The site on SsgA, a sporulation and cell division protein from Streptomyces, poses a mixed chemical problem. Aromatic rings and leucines lie among mostly acidic side chains, so a binder has to cover greasy surface without stranding charges away from water.

The target sequence: MTWTTEIHQVRTRLRFPLRATFQWSSGDPLGVEVTFHPVGGDDVTWLIGRDLLATGLRTLAGTGEVRVRPSAGPGRAGQVLLRLGTAPPYALLLVDRAGLESWLEKTWAAVPAGAEAERLDWEFFEGLLADR

The starting design, an 83-residue minibinder: MTREEVYRDFIDNALEAARAKKTPEDKAEAMVESGVESAKKYPGAINEKTALPVVLVVLKDLGLDGYSPEEIARRIVEEFKKL

Co-folded model of the target and the binder:
Amino acid sequence: MTWTTEIHQVRTRLRFPLRATFQWSSGDPLGVEVTFHPVGGDDVTWLIGRDLLATGLRTLAGTGEVRVRPSAGPGRAGQVLLRLGTAPPYALLLVDRAGLESWLEKTWAAVPAGAEAERLDWEFFEGLLADR
Amino acid sequence: MTREEVYRDFIDNALEAARAKKTPEDKAEAMVESGVESAKKYPGAINEKTALPVVLVVLKDLGLDGYSPEEIARRIVEEFKKL
Repeated sequence: MTWTTEIHQVRTRLRFPLRATFQWSSGDPLGVEVTFHPVGGDDVTWLIGRDLLATGLRTLAGTGEVRVRPSAGPGRAGQVLLRLGTAPPYALLLVDRAGLESWLEKTWAAVPAGAEAERLDWEFFEGLLADR
Repeated sequence: MTREEVYRDFIDNALEAARAKKTPEDKAEAMVESGVESAKKYPGAINEKTALPVVLVVLKDLGLDGYSPEEIARRIVEEFKKL
């Protein structure tokens, strides 16, 4: 399940558009791969917990290098702020909240909270051991 | 980092750390310490739910039958939060 959308990186007083791809699979329901497509640069992929993104729609979620929260203030209503990095300068990214919420709801419809452990692809994890 | 890269790194580090120890208790403690390092390295990706399958398959591979994967996963997150 894939969602590609335009997001905005915030720098000082300016916003810069870039594309981001959100990838989720029912065979790995716990995490979302978020790939950023910067203009003139290499793609950067982060694995972010589905629960962390979902919580971030409503309140501050995460500690350390990944933080997600609702964004408020002029020109930021209806946005979610994603902060990435261990130290300044952090990457600050604005994502449409309604879009993210709608996409996450599709993932919840496929694999609900509380059913995630029963849906884990154990062959995948055992395969990682075997490939050693 | 992709899903496969994160989980592979977590599994590899947990096995290496545990195999460096002699007793089952020391191996389990090494798994917790290794898991904390993984949580630091991939902080948006590692929680009790995502650590559980890694801990479970590593415990099985090491033959550590007397240890709860759920408790080890919980300890990883608890210790990470203290940082």

All structures and binding changes here are computed, not measured in the lab. Each variant is compared with its parent, the best design so far. Residues belong to the binder unless assigned to SsgA.

How is the predicted favourability of binding affected by alanine in place of Gly44?

Result: It goes up. This loop residue keeps its backbone hydrogen bond to SsgA Gly49 and now also rests against SsgA Val66, while Met1 gains a backbone hydrogen bond to SsgA Leu47. The added methyl probably fills a small hydrophobic gap. This variant becomes the parent.

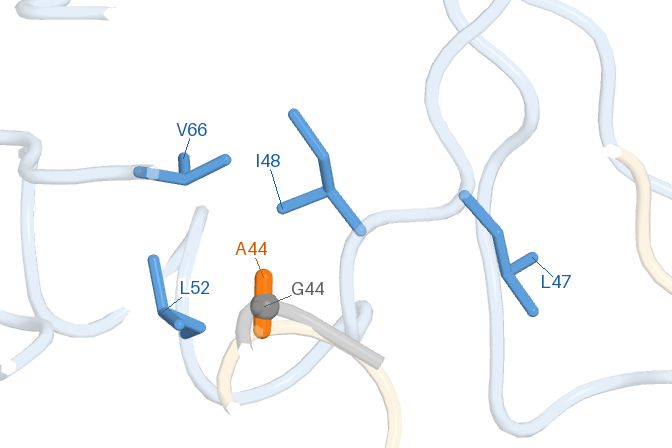
Alanine in place of Gly44 near SsgA Leu47, Ile48, Leu52 and Val66, with the old residue gray, the new one orange and the target's residues blue. In every panel, a dashed line is a polar contact in that particular model; some don't hold up in repeat predictions, and the text doesn't count them.

What happens to predicted affinity with lysine in place of Arg3?

Result: It falls sharply. In helix 1, Arg3 forms a salt bridge with SsgA Asp28, hydrogen-bonds to SsgA Glu33 and lies against SsgA Leu47 and Phe124. Lysine keeps the charge but gives no reliable complex, suggesting that arginine's reach and broad, flat tip matter.

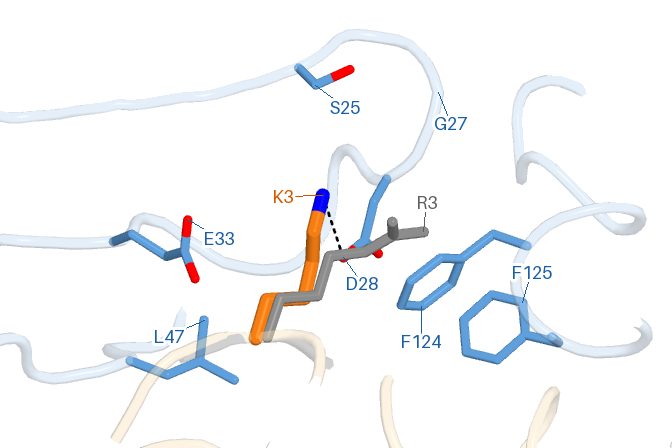
Lysine in place of Arg3, with SsgA Asp28, Glu33, Leu47 and Phe124.

Is complex formation favoured or disfavoured by leucine in place of Glu4, tyrosine in place of Asp12, aspartate in place of Lys49 and histidine in place of Lys60?

Result: Strongly disfavoured in the prediction, with no dependable placement for the binder. The parent pairs Asp12 with SsgA Arg132, Lys49 with SsgA Asp51 and Glu116, and Lys60 with SsgA Glu126. Disrupting these salt bridges and setting an acid among acids is plausibly costly, though no single substitution can be blamed.

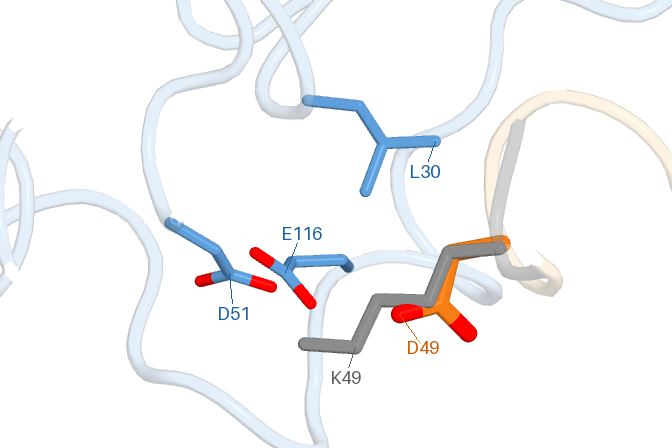
Aspartate in place of Lys49, overlaid on the parent's pose beside SsgA Leu30, Asp51 and Glu116.

Would glycine in place of Glu4, histidine in place of Asp12, arginine in place of Leu56 and leucine in place of Asp61 tighten or loosen the modelled grip?

Result: Loosen it greatly, leaving no convincing complex. In the parent, these positions meet SsgA Phe124 and Leu128, Arg132, Trp122 and Leu129, respectively. Lost packing, a lost salt bridge and glycine's tendency to weaken helices could all contribute.

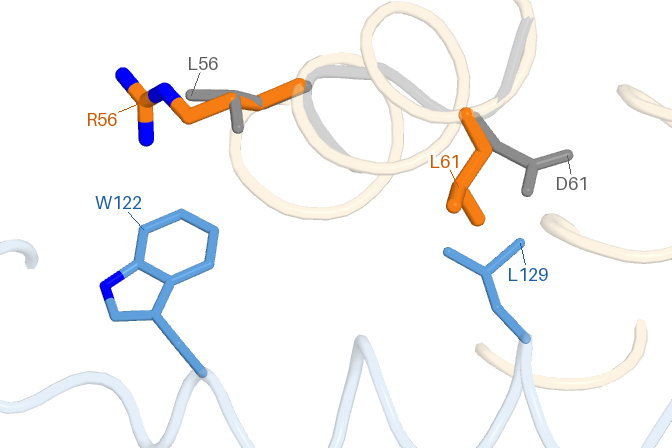
Leucine in place of Asp61 and arginine in place of Leu56, overlaid on the parent's pose with SsgA Trp122 and Leu129.

How does the computed favourability of binding respond to methionine in place of Val54?

Result: It drops steeply. Val54, in helix 3, sits against SsgA Phe125, whereas the variant cannot be placed with confidence. Methionine is also hydrophobic, so its extra length may be the trouble.

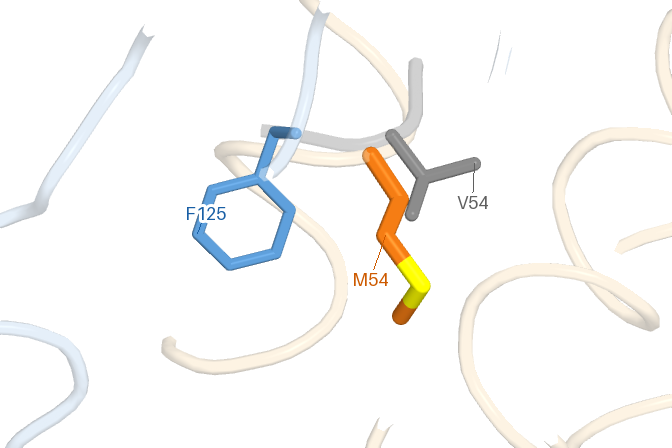
Methionine in place of Val54, beside SsgA Phe125.

How does predicted affinity change with alanine in place of Pro53?

Result: It falls a long way. Pro53 nestles among SsgA Leu120, Trp122 and Phe125, and with alanine the binding geometry becomes uncertain. Proline's ring may suit these aromatic faces, or help shape helix 3.

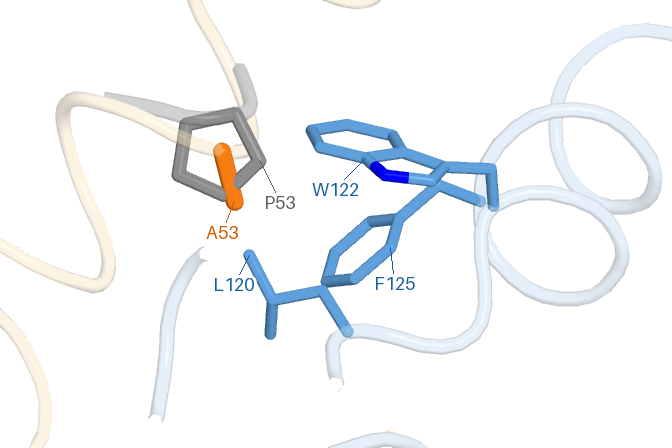
Alanine in place of Pro53, with SsgA Leu120, Trp122 and Phe125.

Is the modelled complex favoured or disfavoured by arginine in place of Val77?

Result: Favoured. Neither side chain makes lasting contact with SsgA from this helix 4 position, so contacts do not explain the gain. Extra positive charge might suit the acidic target at a distance. Arg77 is carried forward.

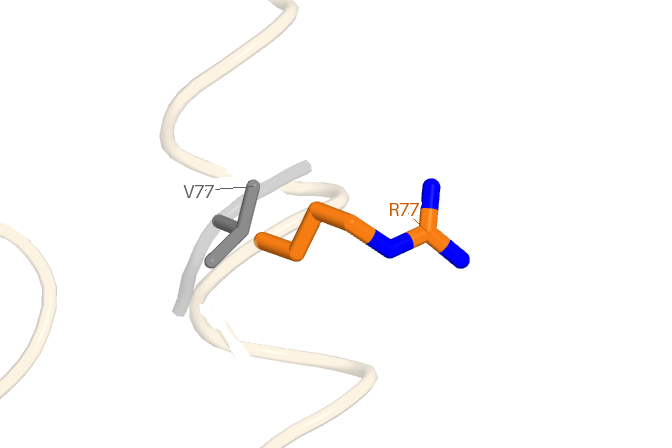
Arginine in place of Val77, with no SsgA residue close enough to show.

Would valine in place of Ala28 tighten or loosen the predicted grip?

Result: Loosen it. This helix 2 position has no steady partner on SsgA before or after, yet Val54 loses its contact with SsgA Phe125. The bulkier side chain may shift the binder's helices.

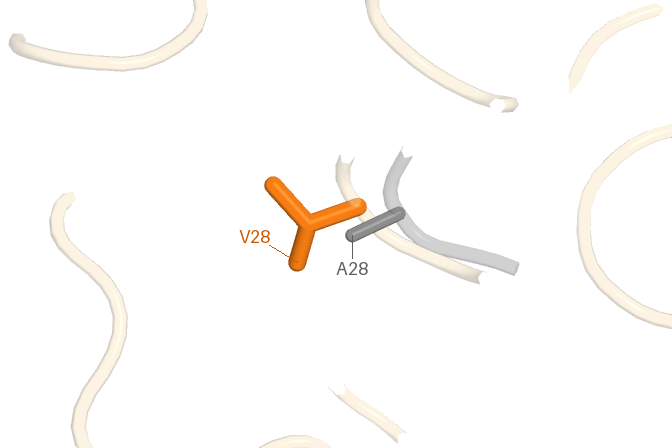
Valine in place of Ala28, with only the binder in view.

What does serine in place of Ala51 do to the expected favourability of binding?

Result: It goes far down. Neither residue steadily touches SsgA, but packing is lost between Asp12 and SsgA Arg132, and between Val54 and SsgA Phe125. A polar hydroxyl may unsettle helix 3, which supplies much of the interface.

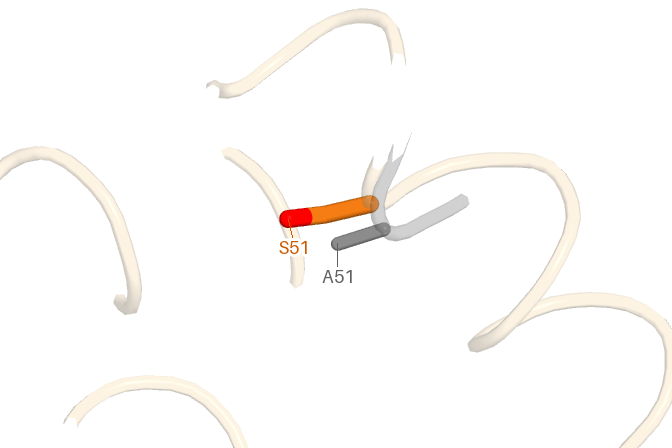
Serine in place of Ala51, with no SsgA residue in range.

What change in predicted affinity follows from valine in place of Arg3?

Result: A large fall, with no trustworthy bound arrangement. Short, uncharged valine cannot reproduce the salt bridge to SsgA Asp28. Since lysine also fares badly, the position seems to need arginine's shape as well as a charge.

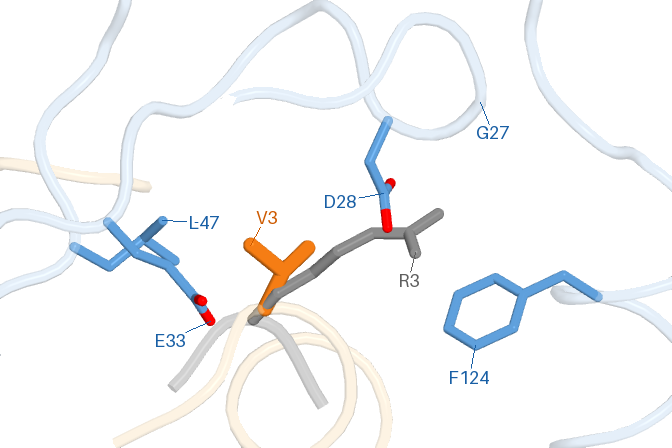
Valine in place of Arg3, near SsgA Asp28, Glu33, Leu47 and Phe124.

Does alanine in place of Met31 favour or disfavour complex formation?

Result: It is predicted to favour it strongly. The contacts offer no explanation: neither residue engages SsgA consistently, and Glu4 and Asp12 lose packing against SsgA Phe124 and Arg132, respectively. Perhaps a smaller side chain in helix 2 lets the binder's fold settle better. Ala31 joins the parent.

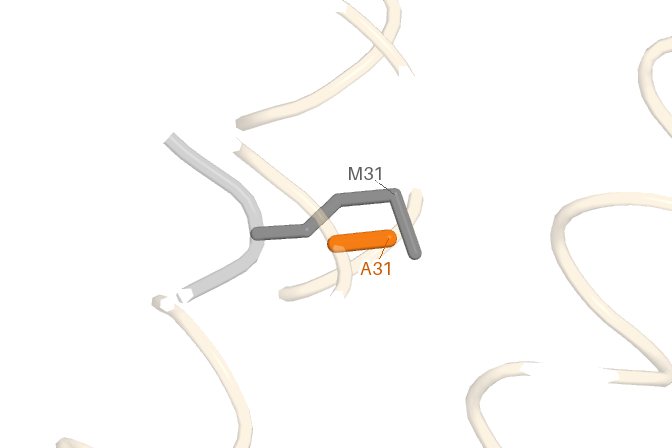
Alanine in place of Met31, with no SsgA residue near enough to draw.

Would the computed grip be tighter or looser with asparagine in place of Lys49?

Result: Much looser. Both residues lean on SsgA Leu30, but shorter, neutral asparagine gives up the salt bridge to SsgA Asp51. That points to the charge pair as the valuable part of lysine's contribution.

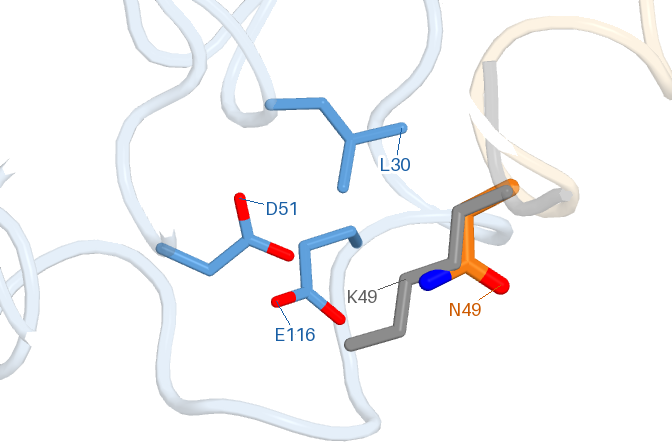
Asparagine in place of Lys49, with SsgA Leu30, Asp51 and Glu116.

How is the modelled favourability of binding affected by valine in place of Ala44?

Result: It goes down sharply, and no credible complex emerges. Ala44 touches SsgA Val66 while its backbone bonds to SsgA Gly49. Such a close approach apparently leaves room for a methyl group but not a branched side chain.

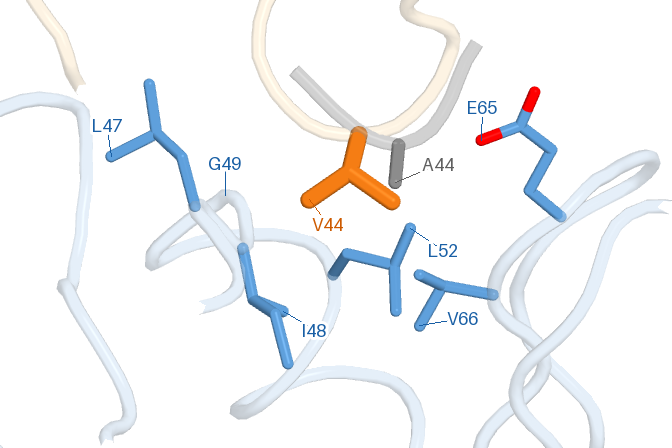
Valine in place of Ala44, near SsgA Leu47, Gly49, Leu52 and Val66.

Where does predicted affinity go with tryptophan in place of Arg8, threonine in place of Pro43, glutamine in place of Ala44 and leucine in place of Pro53?

Result: Far down, with the binder's position unresolved. In the parent, Arg8 only grazes SsgA and Pro43 meets SsgA Glu65. Crowding at the already sensitive positions 44 and 53 is a reasonable guess, but the effects cannot be separated.

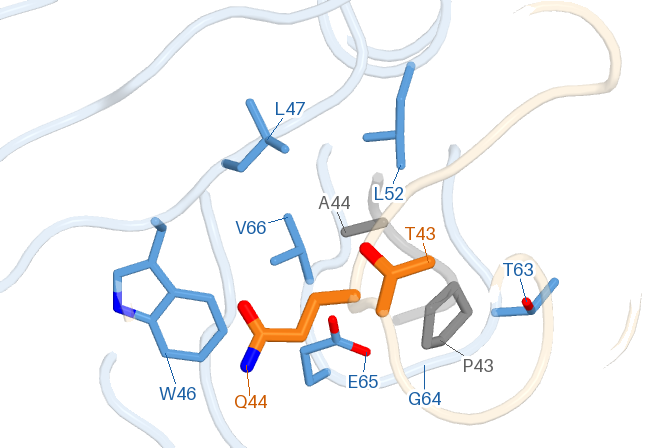
Glutamine in place of Ala44 and threonine in place of Pro43, overlaid on the parent's pose near SsgA Leu47, Glu65 and Val66.

Is complex formation favoured or disfavoured by histidine in place of Asn13?

Result: Neither; predicted binding is about the same. Neither side chain holds a contact with SsgA, consistent with a tolerant spot on helix 1. The parent keeps Asn13.

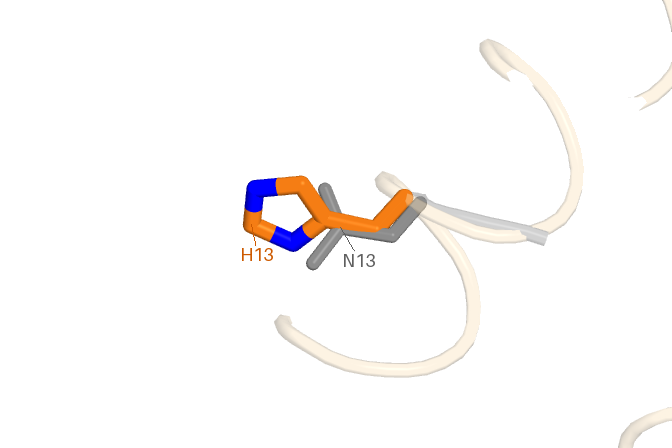
Histidine in place of Asn13, with only the binder shown.

Would proline in place of Val36, serine in place of Thr50, glutamine in place of Leu62 and glutamine in place of Ala73 tighten or loosen the predicted grip?

Result: Tighten it. Ser50 only brushes SsgA Leu30, where threonine makes fuller contact, and the other three positions have no persistent target contact. Elsewhere, Pro43 picks up SsgA Gly64 and Leu15 lets go of SsgA Leu129. These shifts do not clearly explain the gain or single out a substitution. All four are kept.

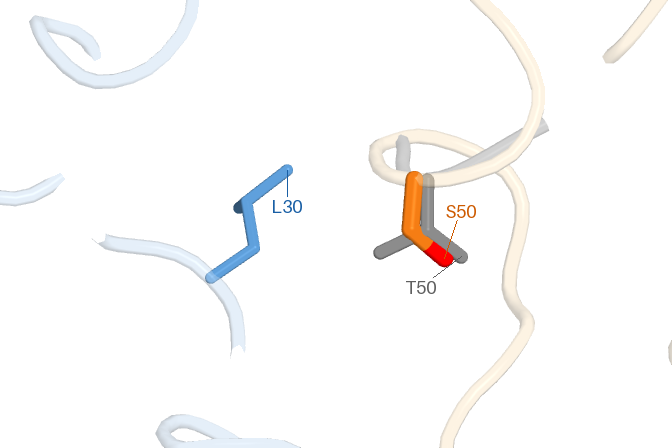
Serine in place of Thr50, beside SsgA Leu30.

That variant is the best overall, with a confidently modelled interface and far better predicted binding than the start. It carries Ala31, Pro36, Ala44, Ser50, Gln62, Gln73 and Arg77.

Its sequence: MTREEVYRDFIDNALEAARAKKTPEDKAEAAVESGPESAKKYPAAINEKSALPVVLVVLKDQGLDGYSPEEIQRRIREEFKKL

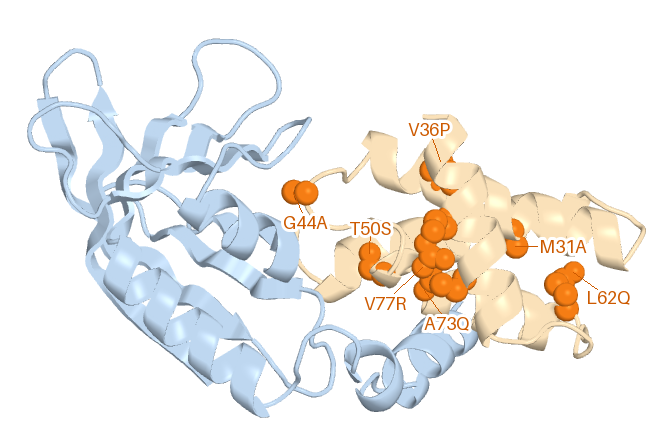
The final complex, with SsgA pale blue, the binder pale orange and side chains that differ from the start as orange spheres.

The predictions favour a binder that covers SsgA's hydrophobic patch with closely fitting side chains. Pro53, Val54, Leu56 and Val57 together cover SsgA Trp122 and Phe125, with proline preferred over alanine at 53 and valine over methionine at 54. Tyr7 and Ile11, though never varied, extend the cover across SsgA Phe124, Leu128 and Leu129. In the loop, alanine is the best fit tried at 44, where the backbone bonds to SsgA Gly49.

Around that packing, the predictions favour arginine at 3 for SsgA Asp28 and lysine at 49 for SsgA Asp51 and Glu116. Asp12 and Lys60 add salt bridges whose individual worth is untested. Positions outside the interface count too, with alanine favoured at 28, 31 and 51 and arginine at 77. The changes to avoid are replacing Arg3, even with lysine, removing the charge at 49, adding bulk beyond alanine at 44 or valine at 54, and giving up Pro53.